Q: The target is a probable glycine cleavage system H protein from a Thermoprotei archaeon: MSDVLFYKEYKVLKGILYTRTHEWIKVEDKKGIVGITDYAQKKLRDIVYVEEPEIGKRVKRGEVLTVVESVKAVGEIYAPVSGTIVGWNERLSEDPSIVSTDPYGEGWIVALEIENREELKELLNAEEYIKVLEEEESSH

The starting design is a 66-residue minibinder: SILEFLKKLPDDEAKEFQEPMIELVKALKEAKRLGKMPSKDEPVVVFTTKNGRYAMTYDRIIKLNQ

Predicted structure:
């Protein structure tokens, strides 16, 4: 059961894993659903486009999965773990604003088949991710 | 470019461009699928904000005289 934490206005979901670059991954067995955090979507603001990723492409952790564009910014979405892109949220081609209205649910972006489960141990839980937010918000 | 133009606007003004930009992206994707991409200066989306009337081409925003 996931509970919610807040750091300022930024929502952070418990029970999923985070990167320092503001991606989240929800893991079920060998599959992972990836999206961007509430913090990331708020920093991007008015999202207008999510690029369809290359389905079938193998990526290493830290490689670009796809791109999100807003009216003022472009954000690259990095792979939290190595794996193969097996799907994406096609609803985003019609309504990319779902990433903003439900970033941890219906706003998911990419589905991965996870290659190396050991890499999950290097990801952050919600409490550790909040420390990342604190550090970013304390720098000018 | 479109992003460079929008970065200079206050956030509340830039927000009015979200829906037109979504429509632009959809239109360009369909144009590419059909092999009928617009020419460089061809307006693709025309819309109005509280600050005026605009057109978007595939790579820039033009404020229209009204």
């Amino acid at each position: 059961m996931s509970d919610v934490l807040f750091y300022k206005e930024y929502k952070v979901l418990k029970g999923i894993l985070y990167t320092r670059t503001h991606e989240w991954i929800k893991v079920e067995d060998k599959k992972g659903i990836v999206g961007i955090t509430d913090y990331a979507q708020k920093k991007l603001r008015d999202i207008v486009y999510v690029e369809e990723p290359e389905i079938g492409k193998r990526v290493k952790r830290g490689e670009v999965l796809t791109v999100v564009e807003s009216v003022k910014a472009v954000g690259e979405i990095y792979a939290p773990v190595s794996g193969t892109i097996v799907g994406w949220n096609e609803r985003l081609s019609e309504d990319p604003s779902i990433v903003s209205t439900d970033p941890y649910g219906e706003g998911w972006i990419v589905a991965l088949e996870i290659e190396n489960r050991e890499e999950l141990k290097e990801l952050l839980n919600a409490e550790e991710y909040i420390k990342v937010l604190e550090e970013e918000e304390s720098s000018h | 470019s479109i992003l460079e133009f929008l970065k200079k606007l206050p956030d509340d003004e830039a927000k009015e461009f979200q829906e037109p930009m979504i429509e632009l992206v959809k239109a360009l994707k369909e144009a590419k699928r059909l092999g009928k991409m617009p020419s460089k200066d061809e307006p693709v989306v025309v819309f109005t904000t509280k600050n005026g009337r605009y057109a978007m081409t595939y790579d820039r925003i033009i404020k229209l005289n009204q």

Where do they meet?

A: The binder's second helix lies across target V48, Y49, V71 and P96, a largely hydrophobic patch bordered by R45, D46, E69, K72 and E94. Its first helix and the following loop reach target V71 and K72. Every structure and effect on binding here is a computed guess, presumably reasonable but unmeasured. Each step mutates the incumbent, the best binder so far.

Q: Binder V25 rests on target Y49. Would V25Y be an upgrade for binding?

A: Yes, a predicted upgrade, and it is kept. Tyrosine covers target V48 and Y49 and hydrogen-bonds to E69, while binder K29 gains a hydrogen bond to target S93. The ring probably buries more of the patch.

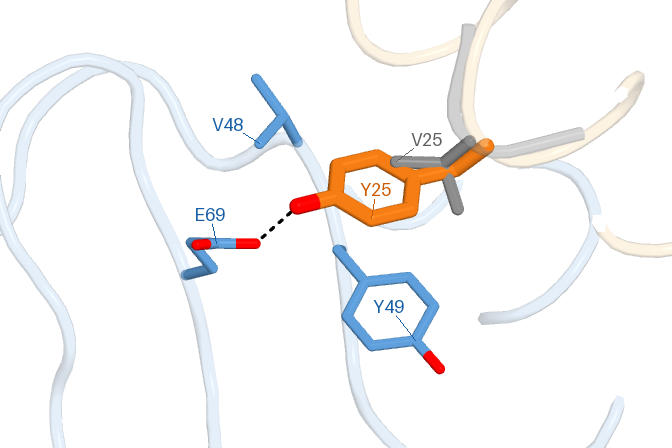
V25Y beside target V48, Y49 and E69, with the old side chain gray, the new orange and target residues blue. Each close-up shows one of several predicted models, with close polar atoms joined by dashes; the text goes by what most predictions agree on, which may be fewer bonds.

Q: Binder L6 touches target V71, and binder I22 touches target V48 and P96. Tell me if L6F/I22V compromises binding.

A: Yes, predicted binding is badly compromised, so both are dropped. No reliable bound arrangement emerges. Phenylalanine may be too bulky, but this step cannot separate the mutations.

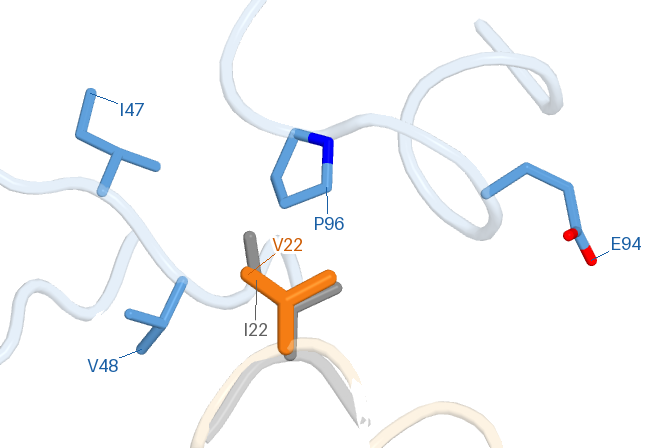
I22V with target I47, V48, E94 and P96.

Q: Binder L3 meets target K72 and A73, and binder Y25 meets target V48, Y49 and E69. With L3I/Y25F, is binding tightened or loosened?

A: Seemingly neither, as modelled, so the incumbent stays. Isoleucine retains target K72, and phenylalanine covers target V48 and Y49 without the E69 hydrogen bond. That suggests the ring matters more than its hydroxyl.

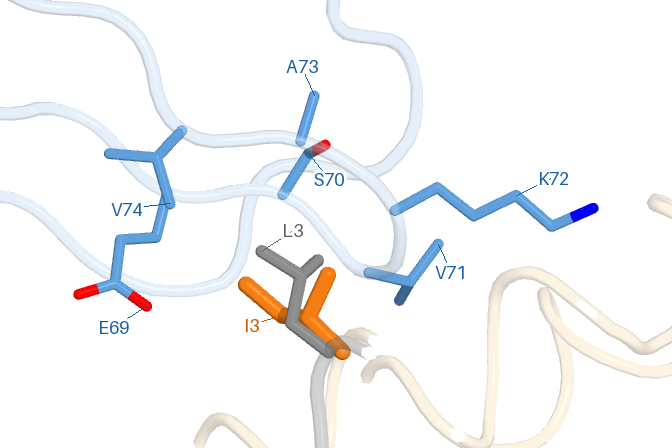
L3I with target residues E69 through V74.

Q: Binder F17 grazes target V71, while binder K26 holds target E94 by a salt bridge and a hydrogen bond to its backbone. Does F17I/K26Y make the binder less sticky?

A: Yes, far less sticky in the prediction, and the pair is discarded. The binder cannot be placed with confidence. Losing the salt bridge could contribute, as could disturbed packing around binder position 17.

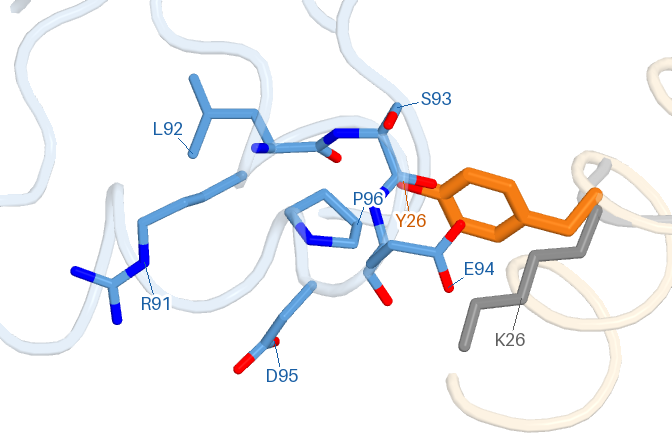
K26Y laid onto the earlier design's pose, near target S93, E94 and P96.

Q: Binder K29 hydrogen-bonds to target S93. Is it correct that K29R outperforms the incumbent?

A: Correct, it is predicted to bind better and carries forward. Arginine lies against target Y49 and S93 and hydrogen-bonds to the V50 backbone. Its longer reach and flat, donor-rich tip probably allow both.

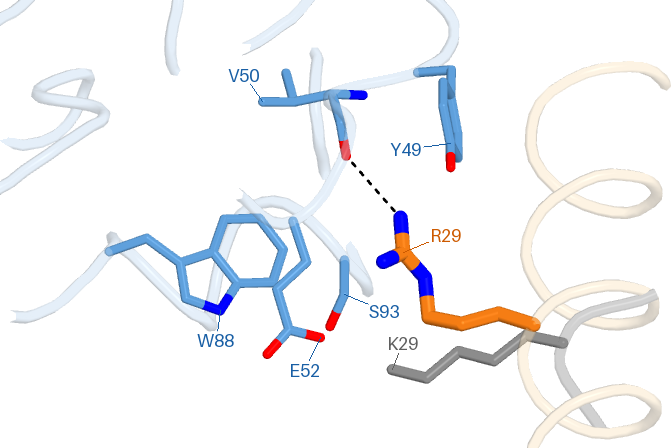
K29R with target Y49, V50 and S93.

Q: Binder A14 only brushes target V71 and K72. Suppose someone swaps in A14V. Is that an upgrade?

A: No, a large computed downgrade, so alanine stays. Valine contacts target V71, but binder K7 and K15 lose their packing against target K72 and D46, respectively. The branched side chain may nudge its neighbours out of place.

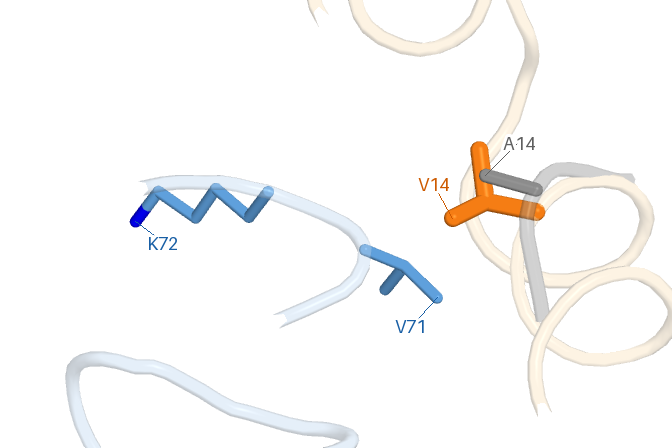
A14V with target V71 and K72.

Q: Binder I22 sits against target V48 and P96. Does I22M compromise binding?

A: Yes, severely in the prediction, and it is rejected. Methionine touches the same residues, so the contacts leave the loss unexplained.

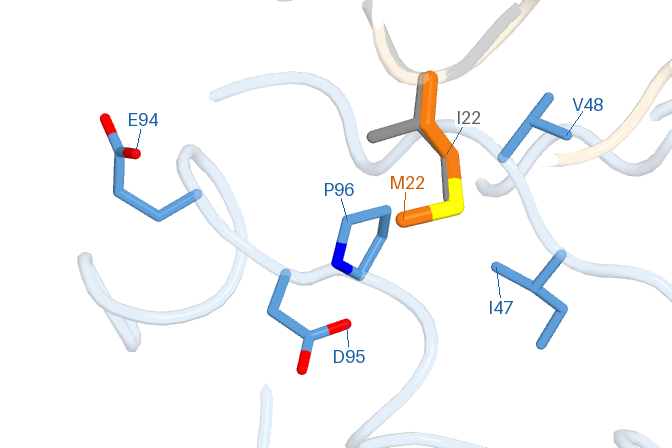
I22M with target V48, E94 and P96.

Q: Binder P10 skims target K72, and binder Y25 covers target V48 and Y49 while bonding to E69. Does P10A/Y25I tighten or loosen binding?

A: It loosens it greatly, by the look of the model, and neither is kept. Alanine still skims target K72. Isoleucine retains target V48 and Y49 but loses E69, and binder R29 loses its bond to target V50. The missing ring is a plausible cause, though removing proline could also slacken the loop.

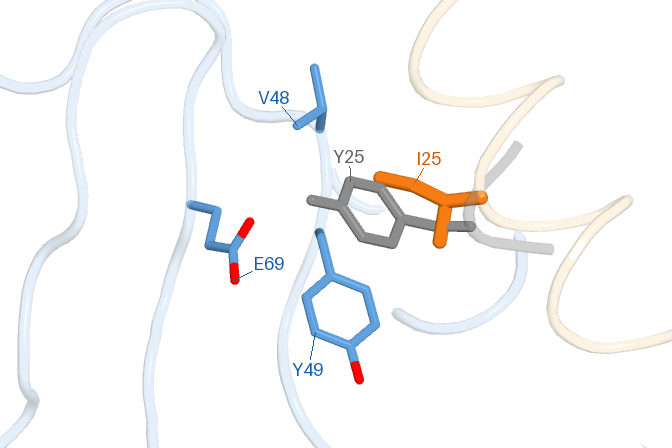
Y25I with target V48, Y49 and E69.

Q: The backbone of binder L9 hydrogen-bonds to target K72, and binder K15 forms a salt bridge with target D46. With L9M/K15L, does the binder become less sticky?

A: Yes, it is expected to be much less sticky, so the incumbent stands. The backbone bond survives, and leucine touches target D46 but cannot pair with its charge. That loss probably hurts, although L9M may contribute.

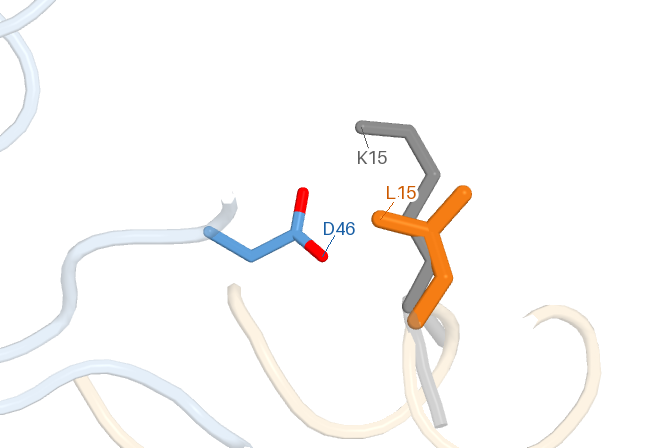
K15L with target D46.

Q: Binder Q18 touches target D46 and V48 and hydrogen-bonds to the I47 backbone. Binder T48, in a strand, has no lasting target contact. Is it correct that Q18K/T48E outperforms the incumbent?

A: Correct, predicted binding improves, and both are adopted. Lysine keeps the packing and trades the hydrogen bond for a salt bridge with target D46, while binder K15 stops packing there. Binder E48 stays off the interface. The new charge pair is a likely reason, but its effect is not isolated.

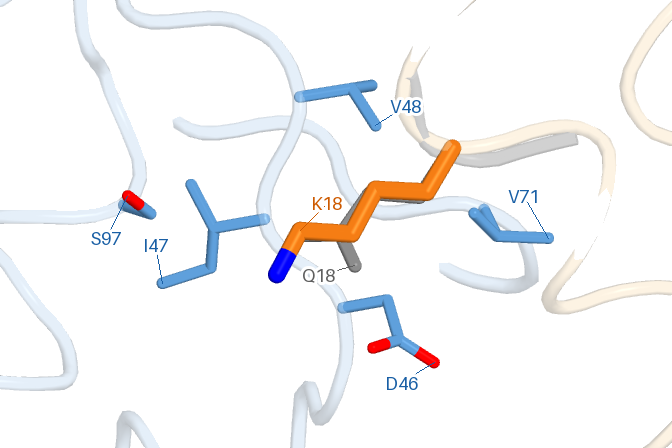
Q18K with target D46, I47, V48 and V71.

Q: Binder L3 leans on target K72 and A73, while binder Y58, in a loop, makes no consistent contact. Would L3R/Y58R be an upgrade?

A: No, more of a wash in the prediction, and the pair is set aside. Binder R3 forms a salt bridge with target E69 and touches K72, A73 and V74; binder R58 remains uninvolved. The cost of stripping water from the charges may cancel the gain.

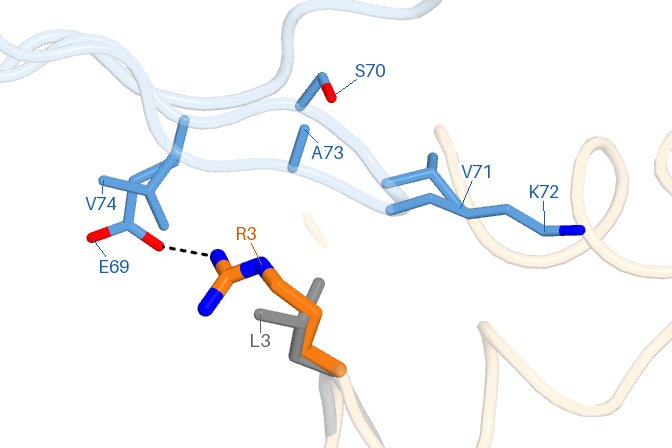
L3R with target E69, K72, A73 and V74.

Q: Neither binder I2 nor Y58 consistently touches the target. Tell me if I2R/Y58R compromises binding.

A: It doesn't; it strengthens predicted binding, and both carry forward. Neither arginine settles on the target, though binder K18 now also reaches target V71. The contacts hardly explain the gain; longer-range attraction to this acidic target is one possibility.

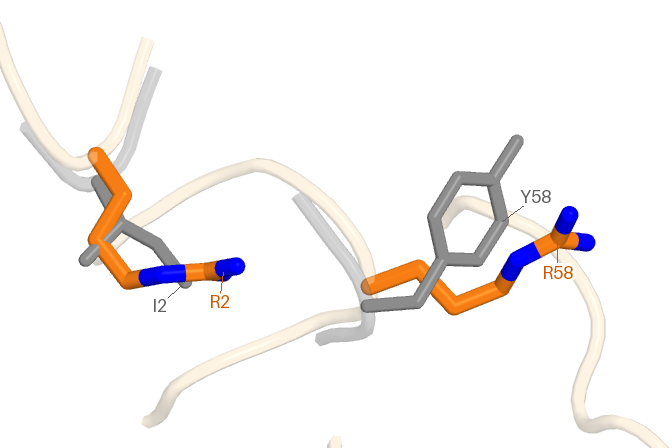
I2R/Y58R, with no target residue close enough to draw.

Q: Binder R29 bonds to the backbone of target V50 and rests on S93. With R29E, is binding tightened or loosened?

A: Sharply loosened, as computed, so arginine stays. Glutamate hydrogen-bonds to target Y49 instead, and binder K26 regains a bond to the target E94 backbone that disappears with K29R. Glutamate cannot donate a hydrogen bond as arginine does, and nearby target E52 may repel it.

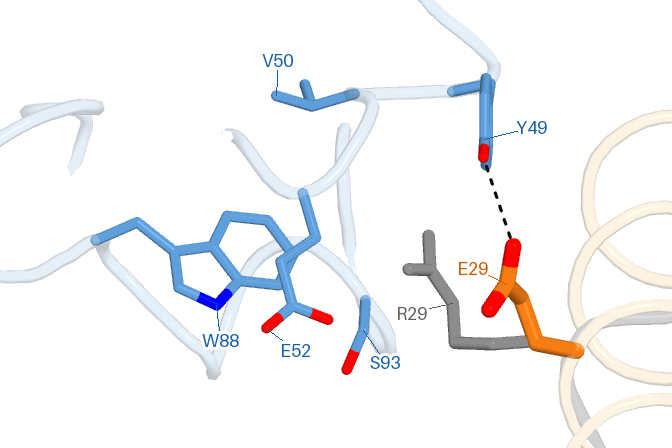
R29E with target Y49, V50, E52 and S93.

Q: Binder K18 pairs with target D46 and lies against V48 and V71. Does K18P leave the binder less sticky?

A: Yes, far less sticky by prediction, and it is dropped. Proline touches target D46 and V71 but misses V48, and the salt bridges from binder positions 15 and 18 both vanish. It probably distorts the helix too.

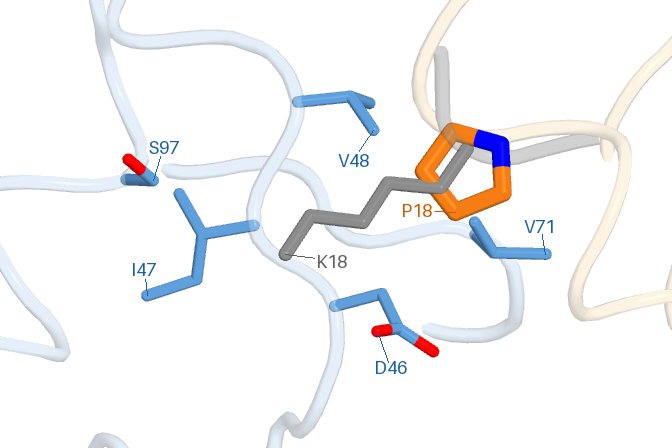
K18P with target D46, V48 and V71.

Q: Binder I22 still contacts target V48 and P96. Is it correct that I22V alone outperforms the incumbent?

A: Incorrect; predicted performance is on par, and isoleucine stays. Valine keeps both contacts, so a smaller branched residue seems sufficient. This points toward L6F as the trouble in the earlier pair, though the surrounding sequence now differs.

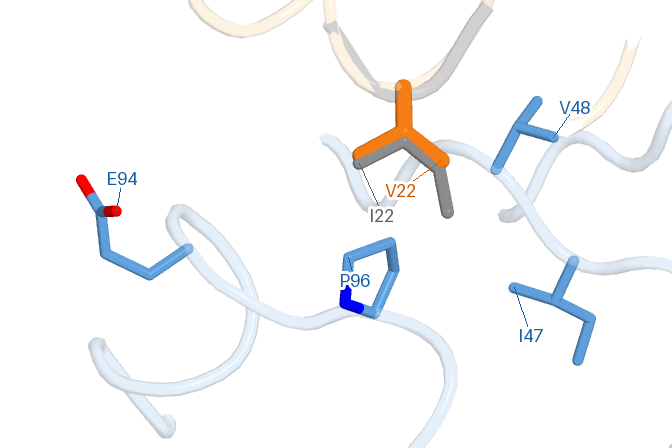
I22V with target I47, V48, E94 and P96.

Q: Binder M21 nestles against target V48 and V71, and binder R29 engages target V50 and S93. Suppose someone swaps in M21Q/R29I. Is that an upgrade?

A: No, a steep predicted downgrade, and neither is kept. Glutamine retains only target V48, and isoleucine touches target S93 without the V50 bond. Poorer hydrophobic packing, the missing bond or both could be responsible.

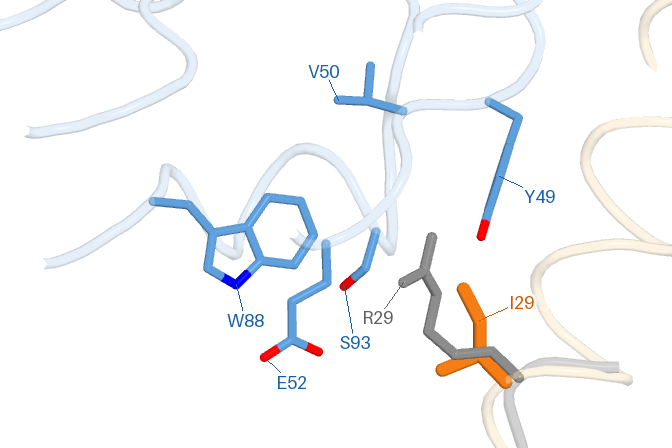
R29I with target Y49, V50 and S93.

Q: Which design comes out best overall?

A: The one carrying I2R/Q18K/V25Y/K29R/T48E/Y58R, with a confidently modelled interface and far better predicted binding than the start: SRLEFLKKLPDDEAKEFKEPMIELYKALREAKRLGKMPSKDEPVVVFETKNGRYAMTRDRIIKLNQ

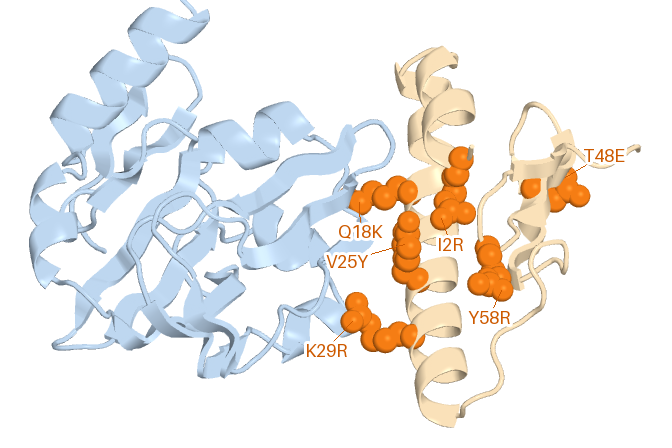
The final complex, with the target pale blue, the binder pale orange and side chains that differ from the start as orange spheres.

Q: What does this target want from a binder?

A: The predictions favor a helix with a hydrophobic centre over target V48, Y49, V71 and P96. On the binder, that means methionine at 21, isoleucine or valine at 22, and an aromatic ring at 25.

Around that centre, they favor positive side chains: binder K15 and K18 for target D46, binder K26 for target E94, and binder R29 for the target V50 backbone. Binder D11 supplies the negative charge for target R45 and K72, while binder L3, L6 and the L9 backbone hold the target's V71–K72 loop. Several of these preferences rest only on contacts or paired mutations.

The predictions argue against valine at binder position 14, proline at 18, methionine at 22, an acid at 29 and probably a bulky ring at 6.